Interviewer: The target is a YdhG-like domain-containing protein from Micrococcales: MAPRFASVDDYIASYPEETRTQLAGVRRAIREAAPHAAEKISYGMATFTVDGKPLIYYAGWKNHVGLYPVPTGDRTFERAIAPYRRAKDTVRFPISRPVPLELIGQITELCLQRRAAAADQSE

The starting minibinder is: SNVVFKDLDEFFAYVQAGKLDYRGLASFVRNAGLSKDEKRFAISVLEDAKEDTDSPEKKESYKKLIKVLQ

The predicted pose of the binder on its target:
């Protein structure tokens, strides 16, 4: 089954206003931290790509926004993310309050750092 | 008969729609040849689906699928 949405704009627009607001916040925070990343739909959800490869996926759920992946960072980062972490590689942001824009930026920066480290090892 | 999934896109669309066909989902997970990274991602999505539903049946089924992926 092909992805339902032609664009991230269409994907976000398909959600109720409460969820749309939080998805837009996530999108803005990631874009600010990764200004050269492109956007597409992959796995039926909103995706940022760097060099043609997925960097971060984000999706709306009934009561939260999910972000994939969220790597393990240093002690300070993990303390900051702890209220939102639900599994080793995931976080959940409730739609009932504003998503933490600065923290999402930090997650994005960590993903970029991990991508750069992996690329150096593969060469 | 059980639903047959072609790829992860169909699998995730089905799960995100809140649908459940445990045997179809488990068959896909076992037979799709998912990479280590794809398995980690699938676990992450299933964890969110498990948290998102109020159905004890669905929660238990997603928990079982996560175990199959591990």

All structures and changes in binding here are computed, not measured.

What are three binder swaps, E to F at position 47, E to D at 51 and D to Y at 52, likely to do to binding?

Designer: Likely diminish it greatly, so the starting design remains the incumbent. All three lie in helix 3. F47 rests on the target's A87 as the glutamate does, but D51 hardly reaches R92. Y52 loses the aspartate's contact with target W61 and its hydrogen bonds to the backbone of K62 and N63. The blame can't be assigned to one swap.

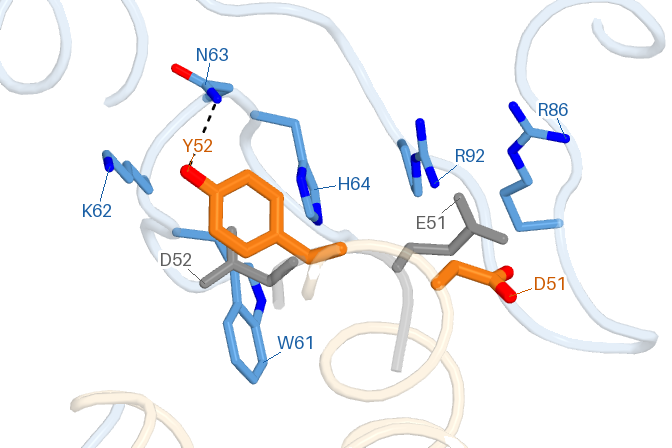
D to Y at 52 and E to D at 51, old side chains gray and new orange, with target residues including W61, K62 and R92 in blue. Only one of the repeated predictions is pictured each time, with dashes for its possible hydrogen bonds; some don't hold up in repeat predictions, and the text doesn't count them.

Interviewer: If E to D at positions 47 and 51 were the only differences, would binding remain the same?

Designer: No, it is predicted to increase, and this mutant becomes the incumbent. The glutamates simply lie against the target's A87 and R92, whereas both aspartates form salt bridges with R92. The shorter side chains seem to place their charges better around that arginine. Binder Q16 and S44 also gain hydrogen bonds, to the target's Y43 backbone and T90 respectively.

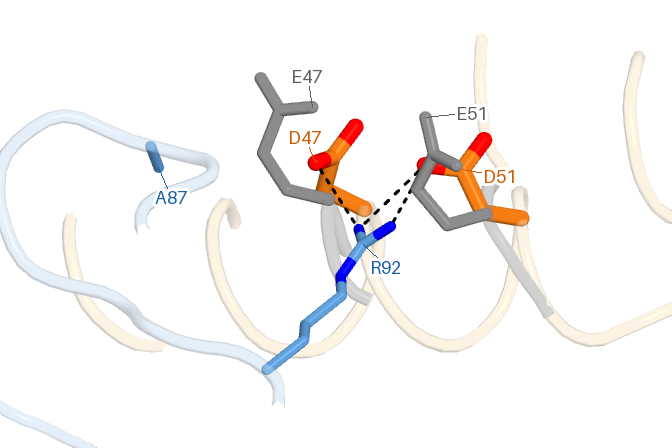
E to D at 47 and 51, with target A87 and R92.

Interviewer: After D to Y at position 9, does the binder bind more or less avidly?

Designer: Less avidly, the prediction suggests. D9, in helix 1, hydrogen-bonds to the backbone of target Y43. Tyrosine bonds to the backbone of P3 and R4 instead, and binder Q16 shifts its bond from Y43 to G60. The new contacts apparently don't repay the loss, so D9 stays.

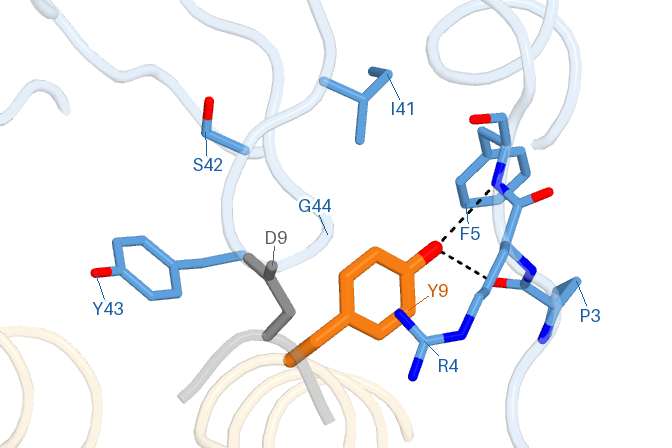
D to Y at 9, with target residues including P3, R4, Y43 and G44.

Interviewer: Suppose D to E at position 54 were introduced. What would happen to binding?

Designer: Little change is expected. Either acid on this binder loop forms a salt bridge with the target's K62, so the extra length seems to add nothing. The incumbent stands.

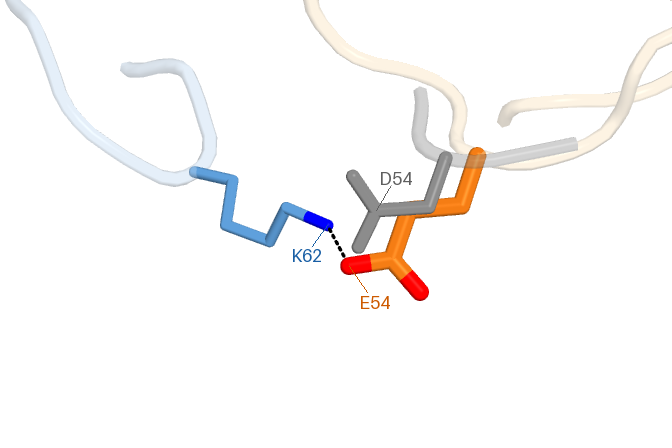
D to E at 54, with target K62.

Interviewer: What's D to N at position 52 likely to do?

Designer: Likely nothing much, and D52 stays. Asparagine still lies against target W61 and K62 and bonds to the K62 backbone, though the bond to N63 goes. That suggests this position can do without a negative charge.

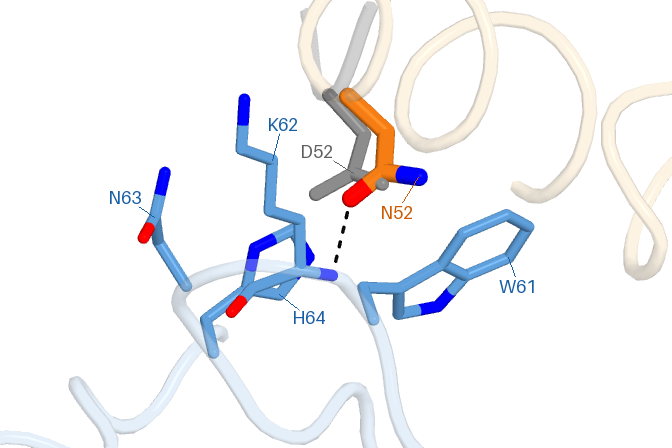
D to N at 52, with target W61, K62, N63 and H64.

Interviewer: With F to L at position 41 as the only difference, would binding stay the same?

Designer: No, predicted binding increases, making this the new incumbent. Both residues reach from helix 3 into a hydrophobic patch formed by the target's Y43, M45, Y57 and Y68. With leucine, binder V45 trades target Y68 for M45, and binder D48 gains a hydrogen bond to W61. The smaller side chain may let the helix settle more comfortably.

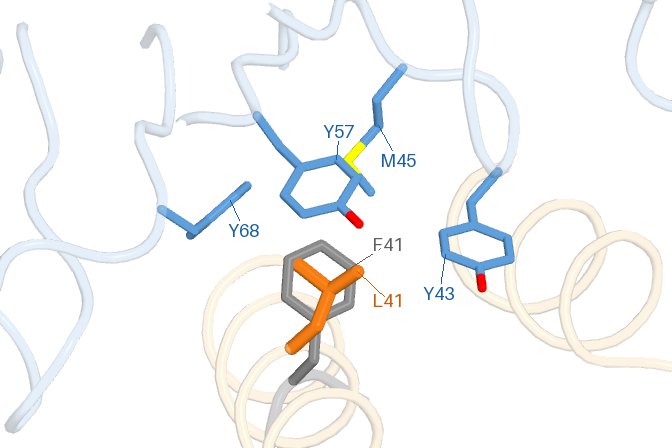
F to L at 41, with target Y43, M45, Y57 and Y68.

Interviewer: After D to S at position 47 and D to N at 52, is binding more or less avid?

Designer: Apparently neither; modelled binding looks unchanged, and neither swap is kept. Serine replaces the salt bridge to target R92 with a hydrogen bond, while asparagine retains contact with W61 and the bond to the K62 backbone. Neutral polar groups seem adequate substitutes here.

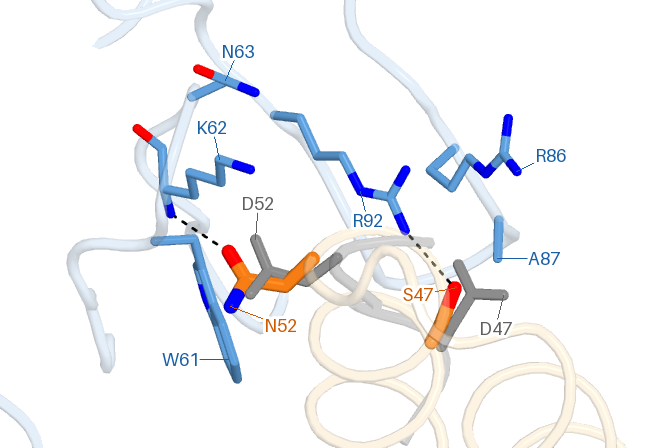
D to S at 47 and D to N at 52, with target residues including W61, K62 and R92.

Interviewer: Suppose the binder took D to L at position 9, L to V at 41 and S to K at 44. What would happen?

Designer: Binding is predicted to weaken sharply, so the incumbent holds. L9 loses the hydrogen bond to target Y43, and the shorter V41 reaches only Y43 of the hydrophobic patch. K44 exchanges serine's bond to target T90 for a salt bridge with D89, while binder R40 loses its own bridge to D89. Any of these losses could contribute.

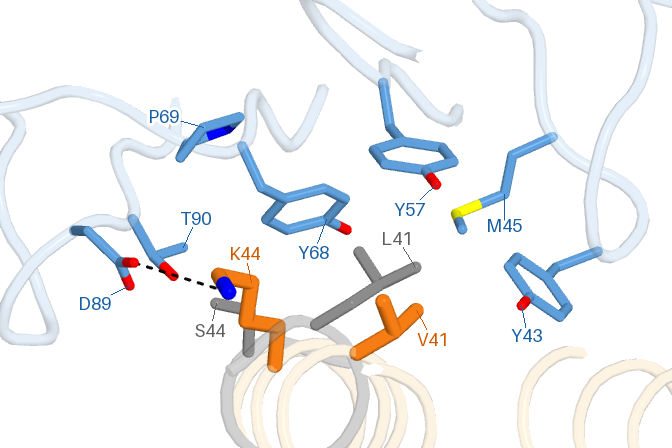
S to K at 44 and L to V at 41, with target residues including Y43, Y68, D89 and T90.

Interviewer: What's R to M at position 40 likely to do to binding?

Designer: Likely very little. Methionine, on helix 3, leans on the target's D89 where arginine makes a salt bridge, so that charge pair looks dispensable. The incumbent keeps R40.

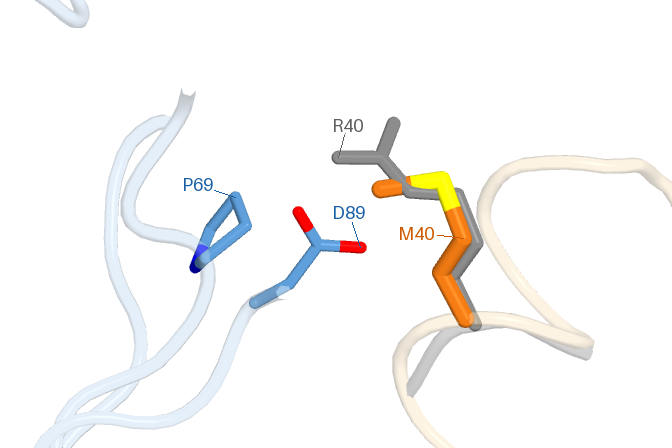
R to M at 40, with target P69 and D89.

Interviewer: If F to L at position 12 were the only swap, would binding remain the same?

Designer: No, it is computed to increase, and L12 is carried forward. Both side chains sit against target Y43 from helix 1, and in the mutant the binder's L41 and V45 actually lose touch with target M45. The contacts don't explain this gain.

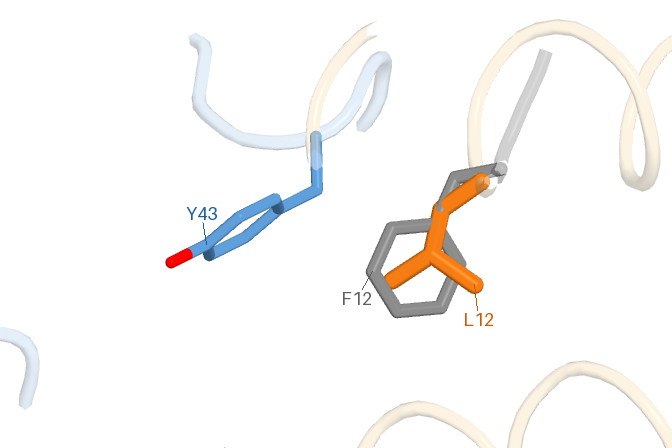
F to L at 12, with target Y43.

Interviewer: After D to M at position 9, does the binder hold on more or less avidly?

Designer: Less avidly, by the prediction, so D9 remains. In the incumbent it both bonds to the target's Y43 backbone and forms a salt bridge with R4. Methionine touches Y43 and G44 but supplies neither interaction. As with tyrosine, added bulk seems a poor exchange for a well-placed carboxylate.

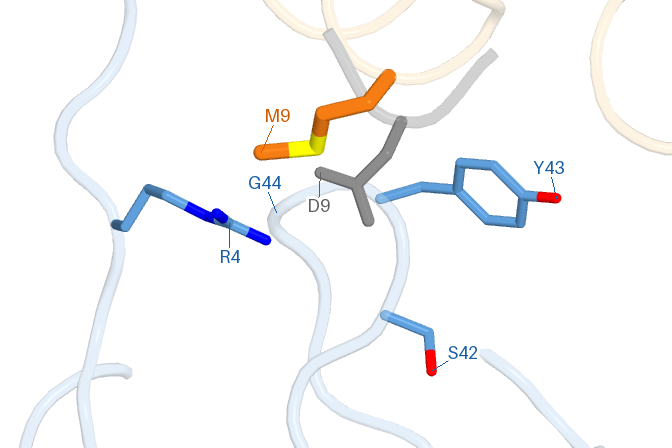
D to M at 9, with target R4, S42, Y43 and G44.

Interviewer: Suppose D to W at position 48 and D to H at 52 came together. What then?

Designer: Predicted binding falls steeply, and the mutant is dropped. The incumbent's D48 hydrogen-bonds to target W61, H64 and Y68 and pairs with R92, while its D52 holds the K62 backbone. The mutant can't be placed reliably on the target, so its contacts are unknown. Crowding by the rings is only a possibility.

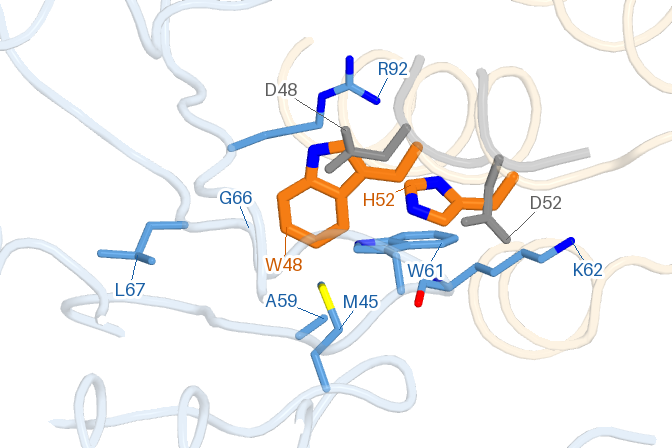
D to W at 48 and D to H at 52, with target residues including W61, K62 and R92.

Interviewer: What's L to R at position 8 likely to do?

Designer: Likely diminish binding, so L8 stays in helix 1. Arginine still contacts target Y43, but binder Q16 leaves the Y43 backbone for the target's Y15, A59 and G60. A compact hydrophobic residue may seat this helix better than a long, charged one.

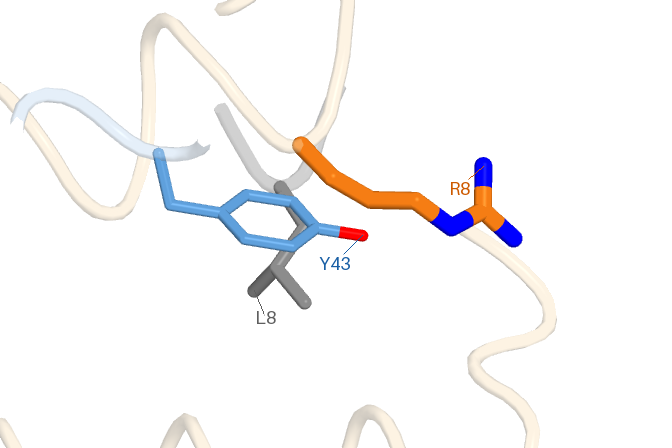
L to R at 8, with target Y43.

Interviewer: With D to P at position 9, D to Y at 47 and D to P at 48, would binding stay the same?

Designer: No, a large decrease is predicted, and the incumbent is unchanged. The swaps remove acids that engage the target's R4, Y43 and the region around R92. Proline also tends to disrupt helices, and here it enters both helix 1 and helix 3. No trustworthy bound arrangement emerges, so these explanations remain inferences.

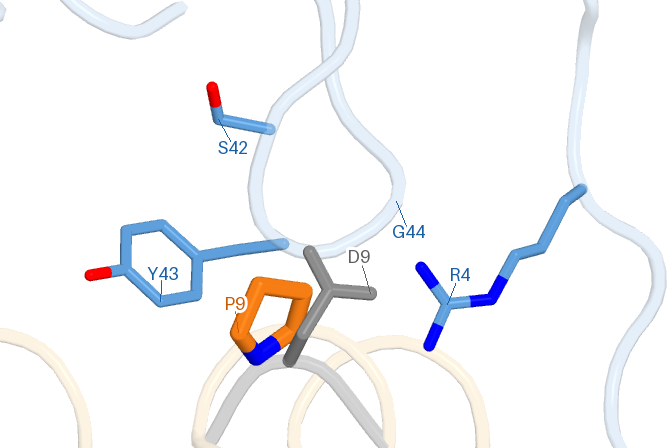
D to P at 9, with the mutant overlaid on the incumbent's pose beside target R4, S42, Y43 and G44.

Interviewer: After D to S at position 48, is binding more or less avid?

Designer: Neither, as far as the prediction shows, and D48 is retained. Serine keeps the hydrogen bonds to target H64 and Y68 and still touches W61. Binder positions 47 and 48 both lose their salt bridges to R92 at no evident cost, suggesting that small size and hydrogen bonding matter more here than charge.

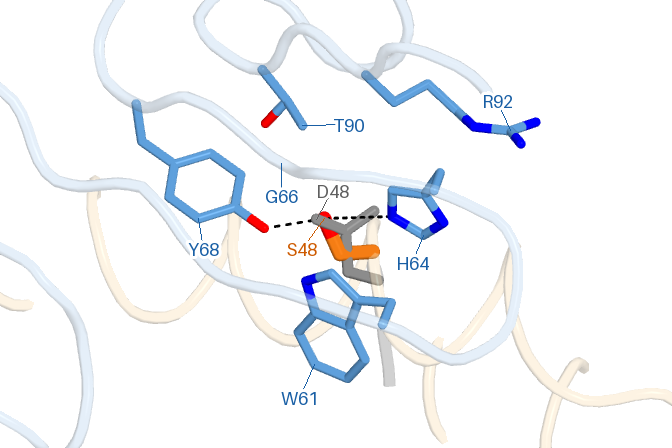
D to S at 48, with target residues including W61, H64, Y68 and R92.

Interviewer: Suppose A to I at position 13, L to M at 25 and L to I at 41 were introduced. What would happen?

Designer: Binding is expected to improve, and this mutant becomes the incumbent. In helix 1, A13 only grazes the target, whereas isoleucine rests against its A2, R4 and G44. Binder I41 and V45 regain contact with target M45. Position 25, in helix 2, has no lasting target contact either way. The added packing plausibly helps, though no swap is isolated.

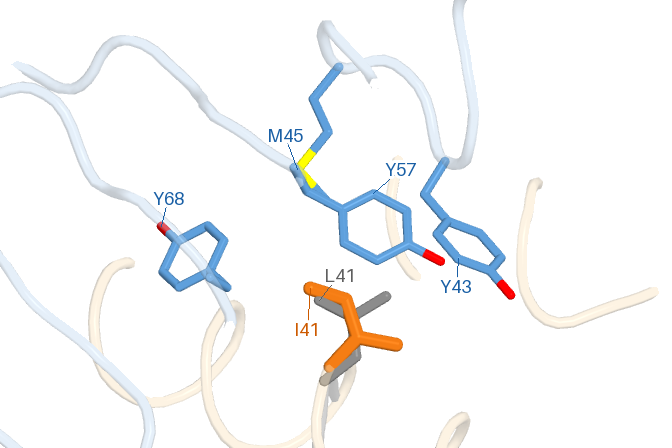
L to I at 41, with target Y43, M45, Y57 and Y68.

Interviewer: What are V to L at position 29 and I to L at 41 likely to do?

Designer: Likely nothing appreciable, so V29 and I41 stay. Position 29, in helix 2, makes no consistent target contact with either residue. Binder positions 41 and 45 lose target M45 again without apparent penalty. That hints that I13 matters more to the previous gain, although the accompanying swaps prevent a clean comparison.

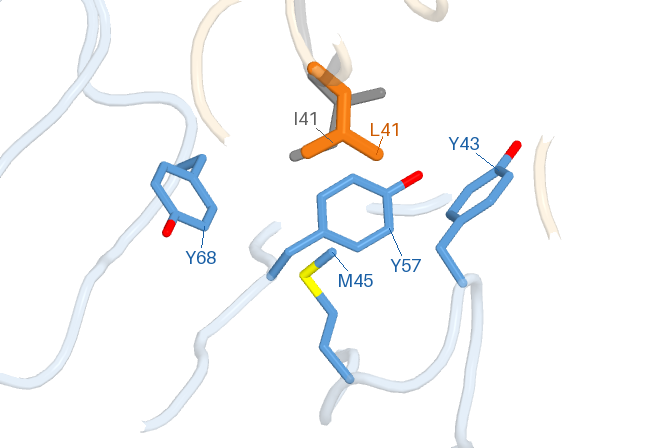
I to L at 41, with target Y43, M45, Y57 and Y68.

Interviewer: If E to S at position 10 and D to F at 48 were the only differences, would binding remain the same?

Designer: No, modelled binding decreases, and neither is kept. Position 10, in helix 1, merely brushes target R4 before and after. F48 lies against target W61, G66, T90 and R92 but forfeits the aspartate's hydrogen bonds and salt bridge. Binder S44 and D47 also lose their bonds to T90 and R92, so the ring is the likelier cause.

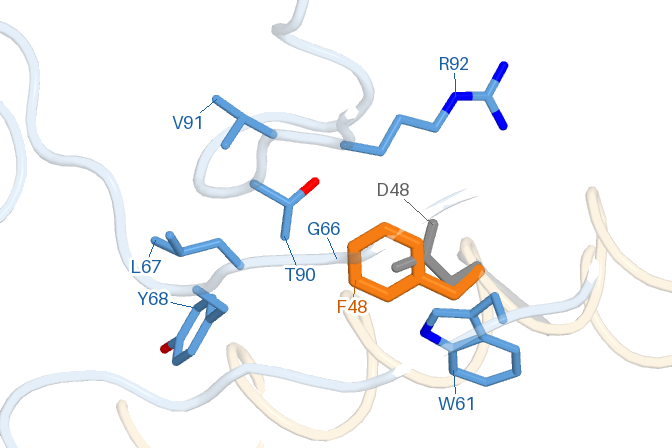
D to F at 48, with target residues including W61, G66, T90 and R92.

Interviewer: After D to E at position 54 in this incumbent, does it bind more or less avidly?

Designer: Apparently neither; predicted binding is about the same, and D54 stays. This time glutamate scarcely reaches the target's K62, suggesting that the aspartate's salt bridge contributes little.

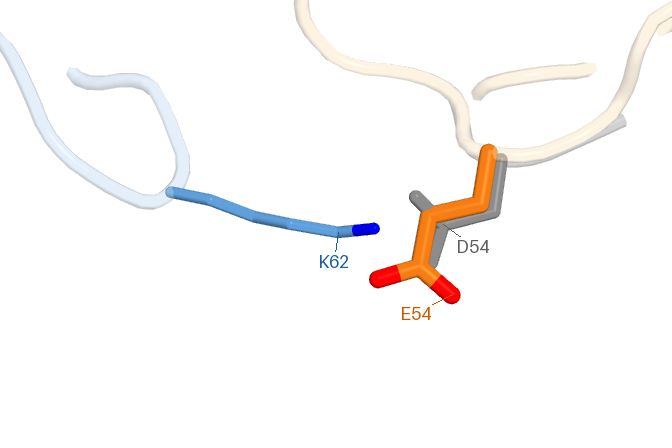
D to E at 54, beside target K62.

Interviewer: Which design comes out best overall?

Designer: The one with F to L at position 12, A to I at 13, L to M at 25, F to I at 41, and E to D at 47 and 51. It is predicted to bind far better than the start, with a confidently modelled interface.

Its sequence is: SNVVFKDLDEFLIYVQAGKLDYRGMASFVRNAGLSKDEKRIAISVLDDAKDDTDSPEKKESYKKLIKVLQ

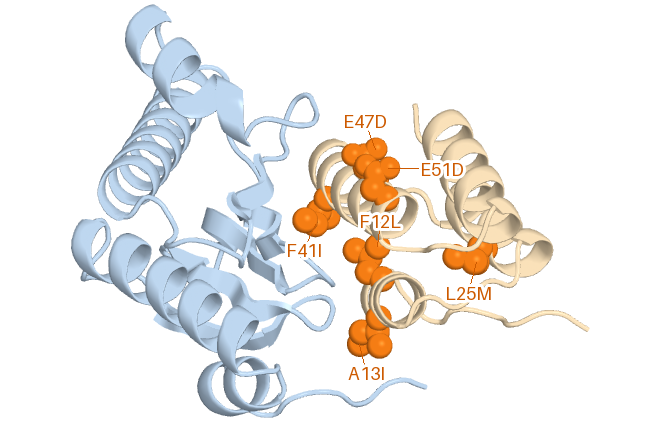
The final complex, target pale blue and binder pale orange, with side chains that differ from the start as orange spheres.

Interviewer: What does this target want from a binder?

Designer: The predictions favor an interface carried by helices 1 and 3, with aliphatic side chains around the target's Y43. That means leucine at binder positions 8 and 12, probably isoleucine at 13, and leucine or isoleucine at 41, ahead of phenylalanine at 12 or 41. Binder Q16, V45 and A49 cover target W61, though no swap tests them.

Elsewhere they favor short polar residues: aspartate at 9 for the target's R4 and Y43 backbone, aspartate or serine at 48 for H64 and Y68, and aspartate or asparagine at 52 for the K62 backbone. Beside target R92, aspartates at 47 and 51 together outdo glutamates, with serine tolerated at 47. The salt bridges from binder positions 40 and 54 each look optional.

They argue against arginine at 8, tyrosine or methionine at 9, and aromatic rings at 48. Rings at 47 or 52, valine at 41, lysine at 44 and prolines in the helices also merit caution, although each appears only in combination with other swaps.